Interviewer: The target is an HK97 gp10 family phage protein from Hyphomicrobiales: MANDGLDDLMKAFDRVKKAPRDAVLKALATSAESIASTQRALAPEDTGALKDSITVTLPGQSTPPYSQPGGNRVAGDNEVIITVGDTDTRYPHLVEYGTSKTDAQPFFWPGFRLQRKRAQQRIDRAGRKALRDAWDGKSSE

The starting minibinder is: MRRYRLPSNVEAFDPEAVDRLPEEVRRAMREAAERLGDPEPNPGEAFLEALERADPATRREMVEAVEEAAGGPLRLSISLSVEEEDDD

Folding the sequences together gives this model.
């Protein structure tokens, strides 16, 4: 009797549940790339391998081995991970925090700090736009 | 209802690891957070602000304290995720 209207509502509800996730994941990835780019720019230049080891890992992918204590972490379905370090570059914490013999040269957290607000704004904007587009039926592809 | 935000906790500063820090380090972090003007600061930002102001010997002690509390070297990773609330 009212099955046609109910089906349409259920389809709209499903789109709303999915659309913000996809849009937000794209915004997370873009934000992570912006953070990583800033981190690379701040990394000490005499450590070129260090900046090359800054890696953005997308959902379902694994972080590089030795990217941190316990590398090989699989990013969740709703998660993007930024790491530094890999098999060939195992010293990022010594650069970031310094040692008893060398001064700290921070790059990882400052790069995040510089981009944090823009990243949050990008994510919020993408989520709101995707939600509006899903309700209007403008989502495509 | 779904909310979209960056997590305030990065793996280098697991909230439980913060609770295991020596009181002196936690106090320095709170003072740093007050200087940043955030009433509920990200522990990592507070730690880095406190660390930046510390002399070299104190800086080494602060890093060692965090590594002891975390049970290993400080992690350098950031997780960006969608935080979903129960919408029921």
């Amino acid at each position: 009797m009212a099955n046609d209207g109910l089906d349409d509502l259920m389809k709209a509800f499903d789109r709303v549940k999915k659309a913000p996730r996809d849009a937000v994941l794209k915004a997370l990835a873009t934000s992570a790339e912006s953070i990583a780019s800033t981190q690379r720019a701040l990394a000490p230049e005499d450590t070129g391998a260090l900046k090359d080891s800054i890696t953005v890992t997308l959902p379902g992918q694994s972080t590089p081995p030795y990217s941190q204590p316990g590398g090989n972490r699989v990013a969740g379905d709703n998660e993007v991970i930024i790491t530094v370090g890999d098999t060939d570059t195992r010293y990022p914490h010594l650069v970031e925090y310094g040692t008893s013999k060398t001064d700290a040269q921070p790059f990882f957290w400052p790069g995040f700090r510089l981009q944090r607000k823009r990243a949050q704004q990008r994510i919020d904007r993408a989520g709101r736009k995707a939600l509006r587009d899903a309700w209007d039926g403008k989502s495509s592809e | 209802m779904r909310r979209y935000r960056l997590p305030s906790n990065v793996e280098a500063f697991d909230p439980e690891a913060v609770d295991r820090l020596p009181e002196e380090v936690r106090r320095a972090m709170r003072e740093a957070a007050e200087r940043l003007g955030d009433p509920e600061p990200n522990p990592g930002e507070a730690f880095l602000e406190a660390l930046e102001r510390a002399d070299p010997a104190t800086r080494r002690e602060m890093v060692e304290a965090v590594e002891e509390a975390a049970g290993g070297p400080l992690r350098l990773s950031i997780s960006l995720s969608v935080e979903e609330e129960d919408d029921d």

Designer: All structures and outcomes here are computed predictions, with no binding measured.

Interviewer: What do p.Ile78Tyr and p.Leu80Arg do to the binder?

Designer: They are predicted to weaken binding, so the starting design stays. Both original residues pair their backbones with a target strand, Ile78 resting against target Ile82, Phe108, Trp109 and Phe112, and Leu80 against target Leu28 and Ala32. The variant has no reliable placement; bulk and charge may suit these greasy surfaces poorly.

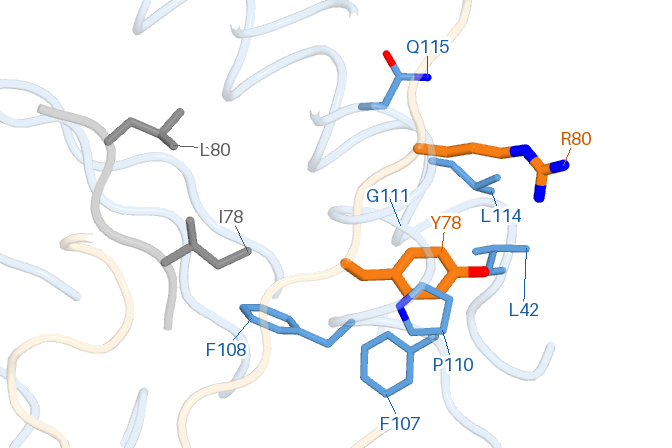
Binder p.Ile78Tyr and p.Leu80Arg overlaid on the earlier pose, with old side chains gray, new ones orange and target residues, including Phe107 and Phe108, blue. In every panel, a dashed line is a polar contact in that particular model; the text goes by what most predictions agree on, which may be fewer bonds.

Interviewer: What about p.Glu45Met with p.Arg53Gly?

Designer: A predicted gain, making this the current lead. Glu45 only grazes target Arg113, whereas Met45 lies against target Trp109, plausibly a good nonpolar match. Position 53 makes no lasting contact either way. Binder Glu49 also gains a salt bridge to target Arg113, though the binder's strand loses contact with Trp109. Neither substitution can take sole credit.

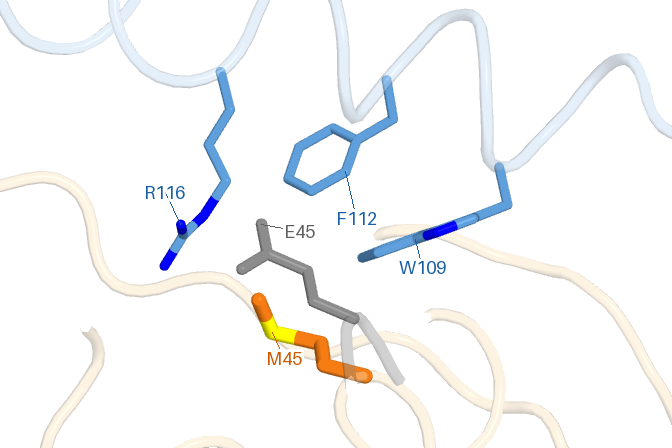
Binder p.Glu45Met near target Trp109 and Phe112, with the old binder overlaid on the new pose.

Interviewer: And p.Pro73Thr with p.Leu80Met?

Designer: Binding is predicted to weaken sharply. In the current lead, Pro73 brushes target His93, and Leu80 meets target Leu28, Ala32 and Phe112. Losing proline's rigidity or leucine's branched shape may matter, but the variant's placement is too uncertain to tell.

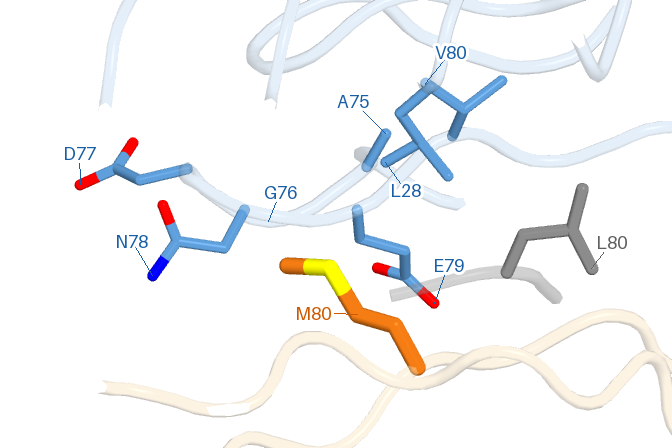
Binder p.Leu80Met overlaid on the earlier pose, near target Leu28 and Val80.

Interviewer: How do p.Leu76Asp and p.Val82Ser fare?

Designer: They bring a large predicted loss, with no dependable pose. Leu76 normally nestles among target Val84, Pro92, Glu96, Tyr97 and Phe108, while Val82 covers target Val24 and Leu28. Burying aspartate beside a glutamate is probably costly, and serine offers less nonpolar surface.

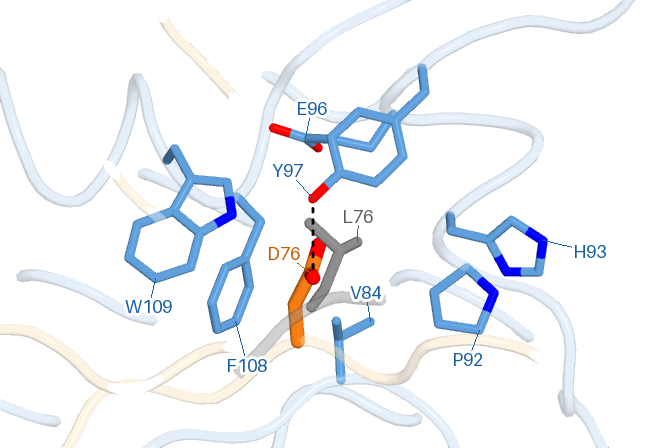
Binder p.Leu76Asp among target Val84, Glu96, Tyr97 and Phe108.

Interviewer: What follows from p.Ala12Leu and p.Arg59Gly?

Designer: A predicted loss. Leu12 reaches target Trp109, where alanine only skims Tyr97, but Gly59 gives up arginine's contact with target Ala104 and hydrogen bond to the target's Glu96 backbone. Binder Leu48 and Leu51 also leave Tyr97. Glycine may loosen its helix and disturb nearby packing.

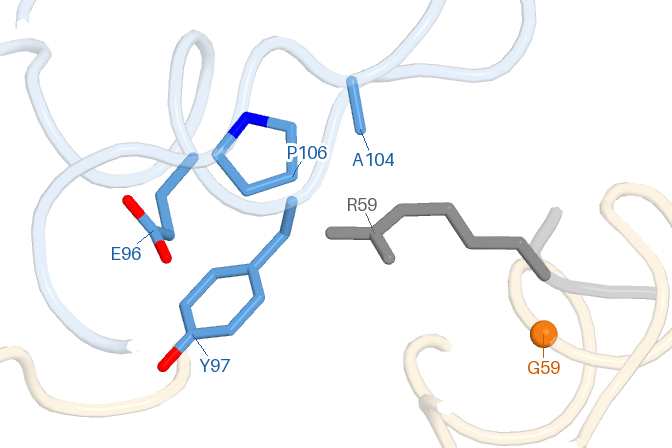
Binder p.Arg59Gly beside target Glu96 and Ala104.

Interviewer: How about p.Tyr4Asn with p.Glu49Asn?

Designer: They are predicted to weaken binding greatly. Tyr4 lies against target Val24, and Glu49 pairs with target Arg113. Asparagine supplies neither the ring nor the charge, a likely explanation, although the new contacts cannot be assigned.

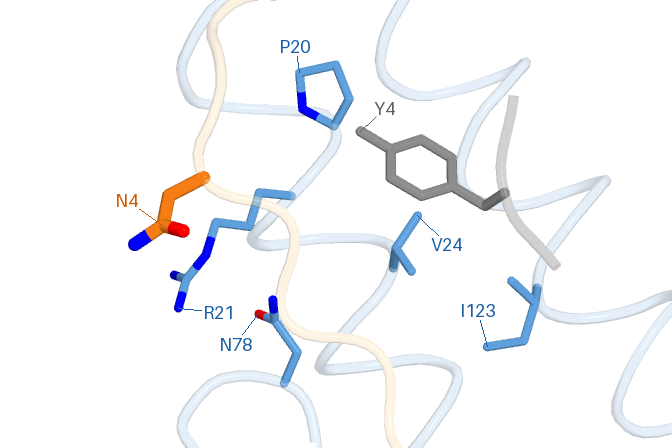
Binder p.Tyr4Asn overlaid on the earlier pose, near target Pro20 and Val24.

Interviewer: And p.Leu6Gln with p.Val82Thr?

Designer: The predicted loss is large, and the pose unresolved. Leu6 ordinarily sits against target Ala119 and Gln120, and Val82 against target Val24 and Leu28. Both replacements roughly preserve size while adding polarity, suggesting that at least one site prefers a hydrophobic side chain.

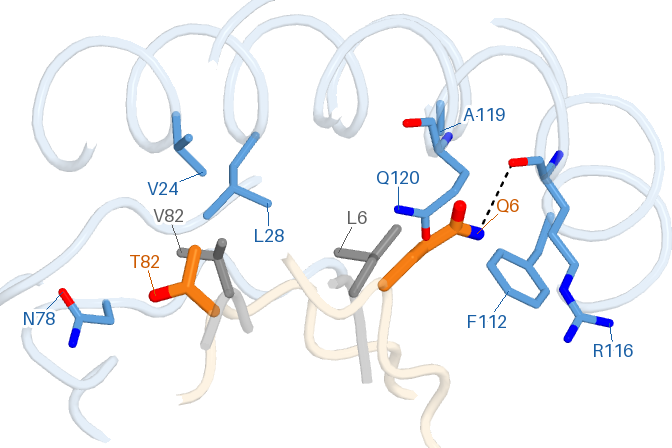
Binder p.Leu6Gln and p.Val82Thr with target Val24, Leu28, Ala119 and Gln120.

Interviewer: What happens with p.Val63Arg and p.Leu76Ala?

Designer: Predicted binding weakens severely, leaving no trustworthy placement. Val63 and Leu76 both touch target Tyr97 in the current lead. Arginine may crowd that ring, while alanine is probably too short to fill leucine's pocket.

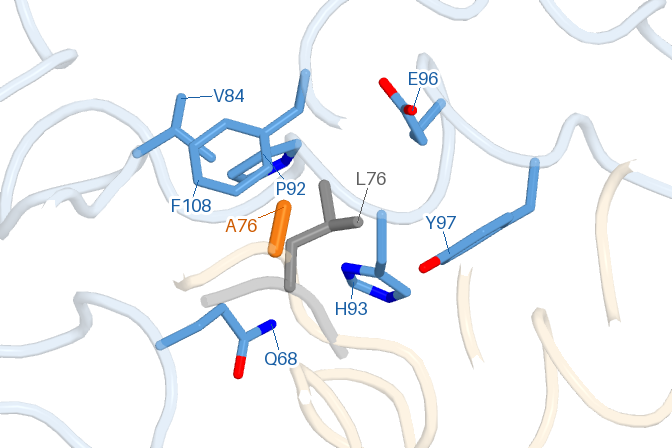
Binder p.Leu76Ala among target Val84, Pro92, Tyr97 and Phe108.

Interviewer: What of p.Leu80Ile with p.Val82Pro?

Designer: This variant is predicted to weaken binding. The pose shifts: position 80 trades its backbone partner, target Val80, for target Asn78, previously held by binder Val82. Pro82 makes no stable contact. Proline lacks the backbone hydrogen used in strand pairing, which may encourage the slip.

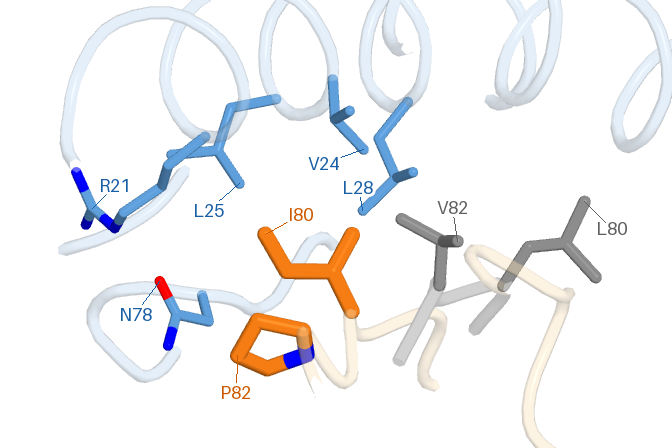
Binder p.Leu80Ile and p.Val82Pro near target Val24 and Asn78, with the old binder overlaid on the new pose.

Interviewer: And p.Ser77His with p.Leu80Asn?

Designer: A large predicted loss, without a credible pose. Ser77 lightly touches target residues including Gln68 and Thr83, so histidine may lack room. Asparagine puts a polar amide where Leu80 meets the target's hydrophobic Leu28, Ala32 and Phe112.

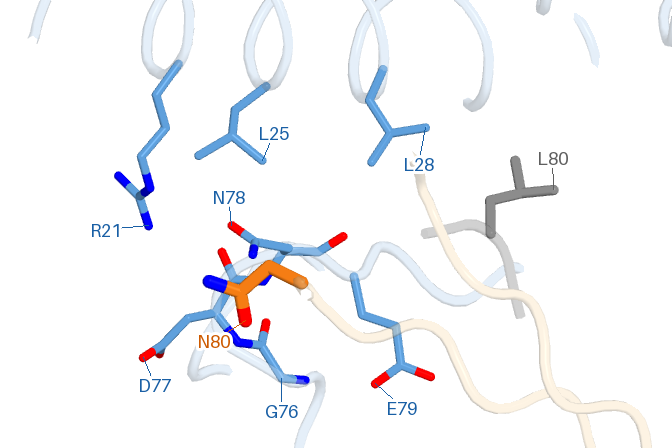
Binder p.Leu80Asn overlaid on the earlier pose, near target Leu25 and Leu28.

Interviewer: How do p.Ala70Asn and p.Ile78Leu compare?

Designer: They are predicted to strengthen binding greatly, and both join the current lead. Leu78 keeps isoleucine's backbone bond to target Ile82 and contacts with target Phe108 and Phe112, while adding packing against Ile82. Binder Leu76 gains backbone pairing with target Val84. Position 70 has no persistent contact before or after, so leucine's different branching may seat the strand better, though its effect is not isolated.

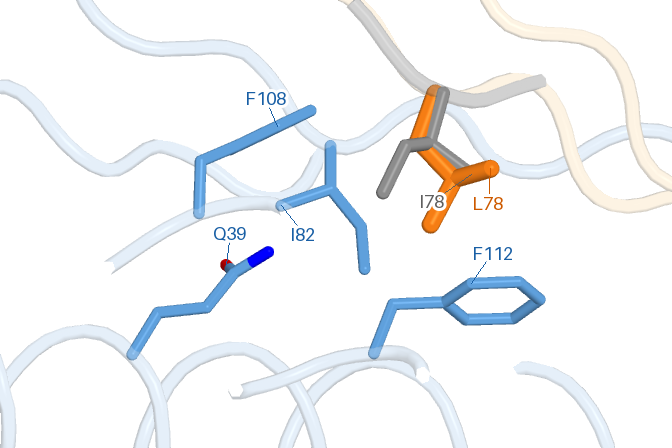
Binder p.Ile78Leu among target Ile82, Phe108 and Phe112.

Interviewer: What about p.Ser8Pro and p.Asp19Glu?

Designer: A predicted loss, which the contacts do not explain. Proline touches target Phe112 as serine does, and neither acidic residue at binder position 19 engages the target steadily.

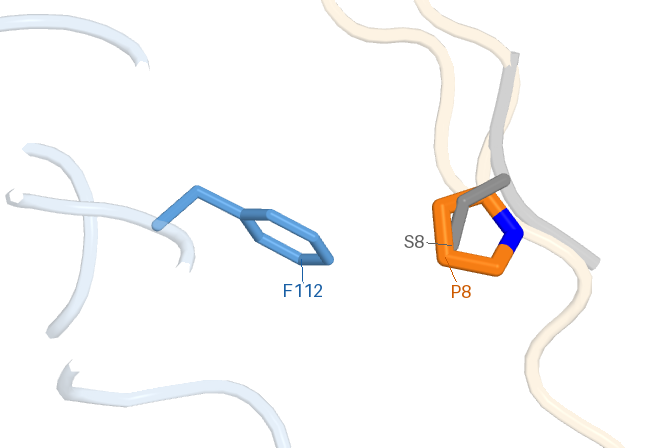
Binder p.Ser8Pro beside target Phe112.

Interviewer: And p.Ser77Thr with p.Val82Pro?

Designer: Binding is predicted to weaken drastically. Ser77 now hydrogen bonds to target Gln68, and Val82 pairs with the target's Asn78 backbone. The variant cannot be placed reliably, but proline could disrupt that pairing, and threonine's extra methyl could crowd its neighbours.

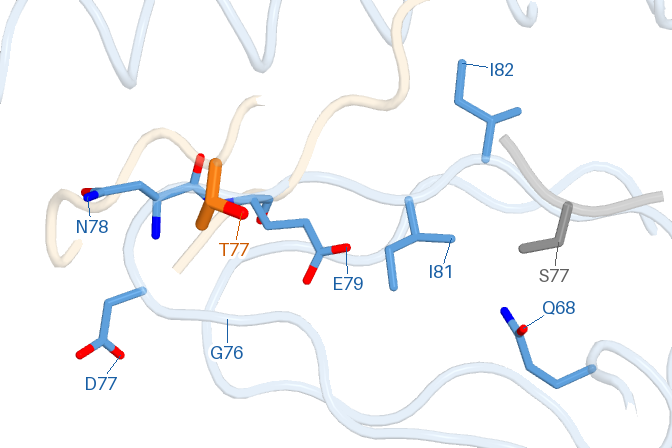
Binder p.Ser77Thr overlaid on the earlier pose, near target Gln68 and Ile81.

Interviewer: What do p.Leu48Met and p.Leu80Tyr give?

Designer: A large predicted loss. Met48 keeps target Trp109 but loses Tyr97. The pose shifts, with Tyr80 leaving target Ala32 and Val80 for the surface around Val24 and Asn78, perhaps because its ring fits leucine's site poorly. Binder Tyr4 and Leu6 also lose their backbone hydrogen bonds to target Gln120.

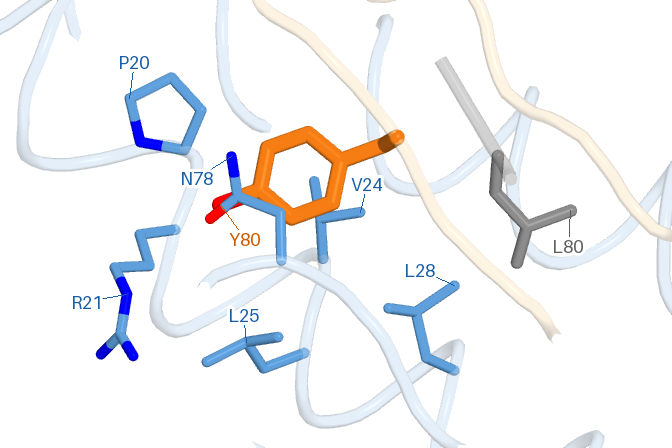
Binder p.Leu80Tyr near target Val24 and Asn78, with the old binder overlaid on the new pose.

Interviewer: How about p.Ser8Tyr with p.Leu78Ala?

Designer: Together they are predicted to weaken binding. Tyr8 retains target Phe112 and adds a hydrogen bond to the target's Arg116 backbone. Ala78 preserves strand pairing but no longer packs against target Ile82. An underfilled pocket may outweigh whatever tyrosine adds.

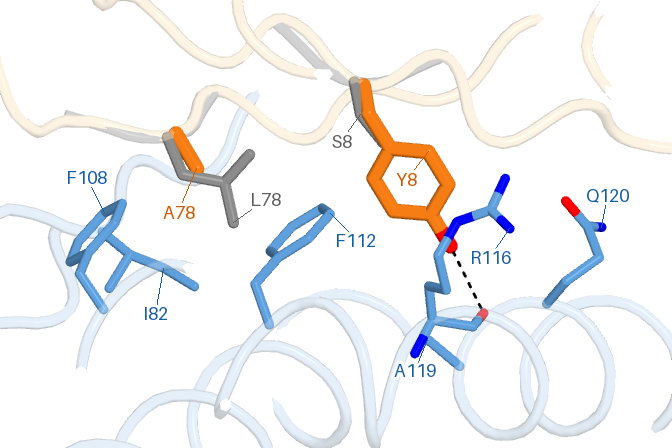
Binder p.Leu78Ala and p.Ser8Tyr with target Ile82, Phe108, Phe112 and Arg116.

Interviewer: And p.Arg5His with p.Phe47Tyr?

Designer: The pair gives a steep predicted loss. Position 5 only grazes target Gln120 either way. Phe47 rests against target Tyr97, which Tyr47 scarcely reaches, and binder Glu11 loses its salt bridge to target Arg73. The added hydroxyl may fit poorly, though the contacts only partly explain so large an effect.

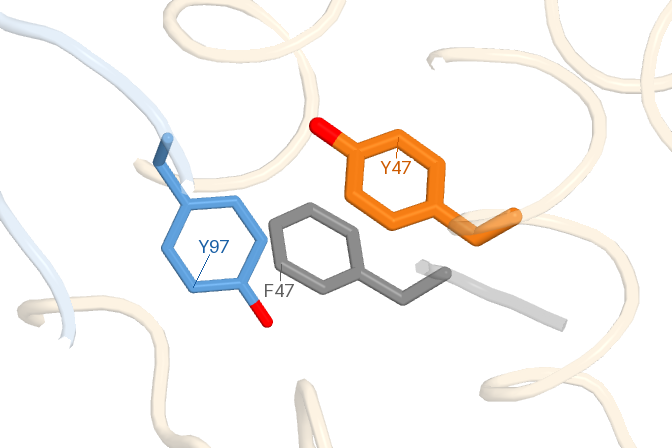
Binder p.Phe47Tyr beside target Tyr97.

Interviewer: What happens with p.Glu11Gln and p.Glu52Gln?

Designer: They are predicted to weaken binding greatly. Glu11 forms a salt bridge with target Arg73, despite sitting near the target's negative Glu79, and Glu52 forms one with target Arg113. The glutamines make only glancing contacts. Since their shape is similar, charge probably matters at one or both positions.

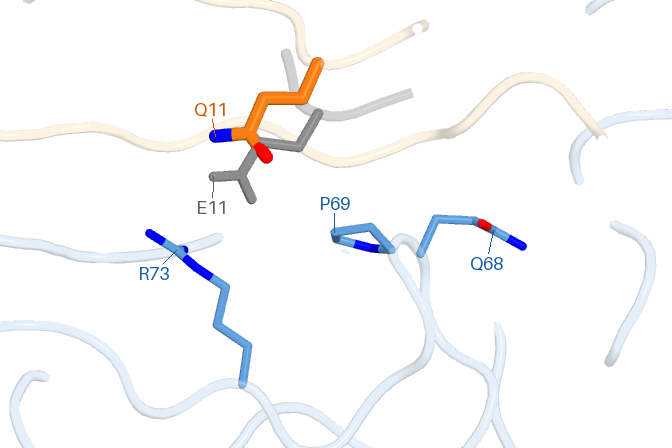
Binder p.Glu11Gln near target Gln68, Pro69 and Arg73.

Interviewer: Which design comes out best overall?

Designer: The one carrying p.Glu45Met, p.Arg53Gly, p.Ala70Asn and p.Ile78Leu, a large predicted gain over the start with a confidently modelled interface: MRRYRLPSNVEAFDPEAVDRLPEEVRRAMREAAERLGDPEPNPGMAFLEALEGADPATRREMVEAVEEANGGPLRLSLSLSVEEEDDD

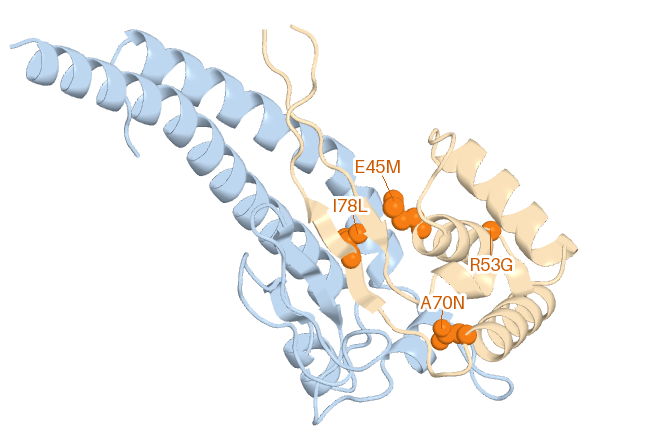
The whole final complex, with the target pale blue, the binder pale orange and side chains that differ from the start as orange spheres.

Interviewer: So what does this target want from a binder?

Designer: The predictions favor a strand paired along target Asn78 to Val84, with fitted hydrophobic side chains: leucine at binder positions 76, 78 and 80, valine at 82, and a small serine between the leucines at 77. They also favor nonpolar cover for target Tyr97 and Trp109 from binder Met45, Phe47, Leu48 and Val63. Binder Tyr4 and Leu6 hold the target helix around Gln120, while binder glutamates 11, 49 and 52 complement target Arg73 and Arg113.

Because substitutions come in pairs, individual preferences remain inferences. Still, the predictions argue against polar, undersized or aromatic replacements for the strand's leucines, proline or polar residues at binder position 82, and neutralizing the glutamates that face the target's arginines.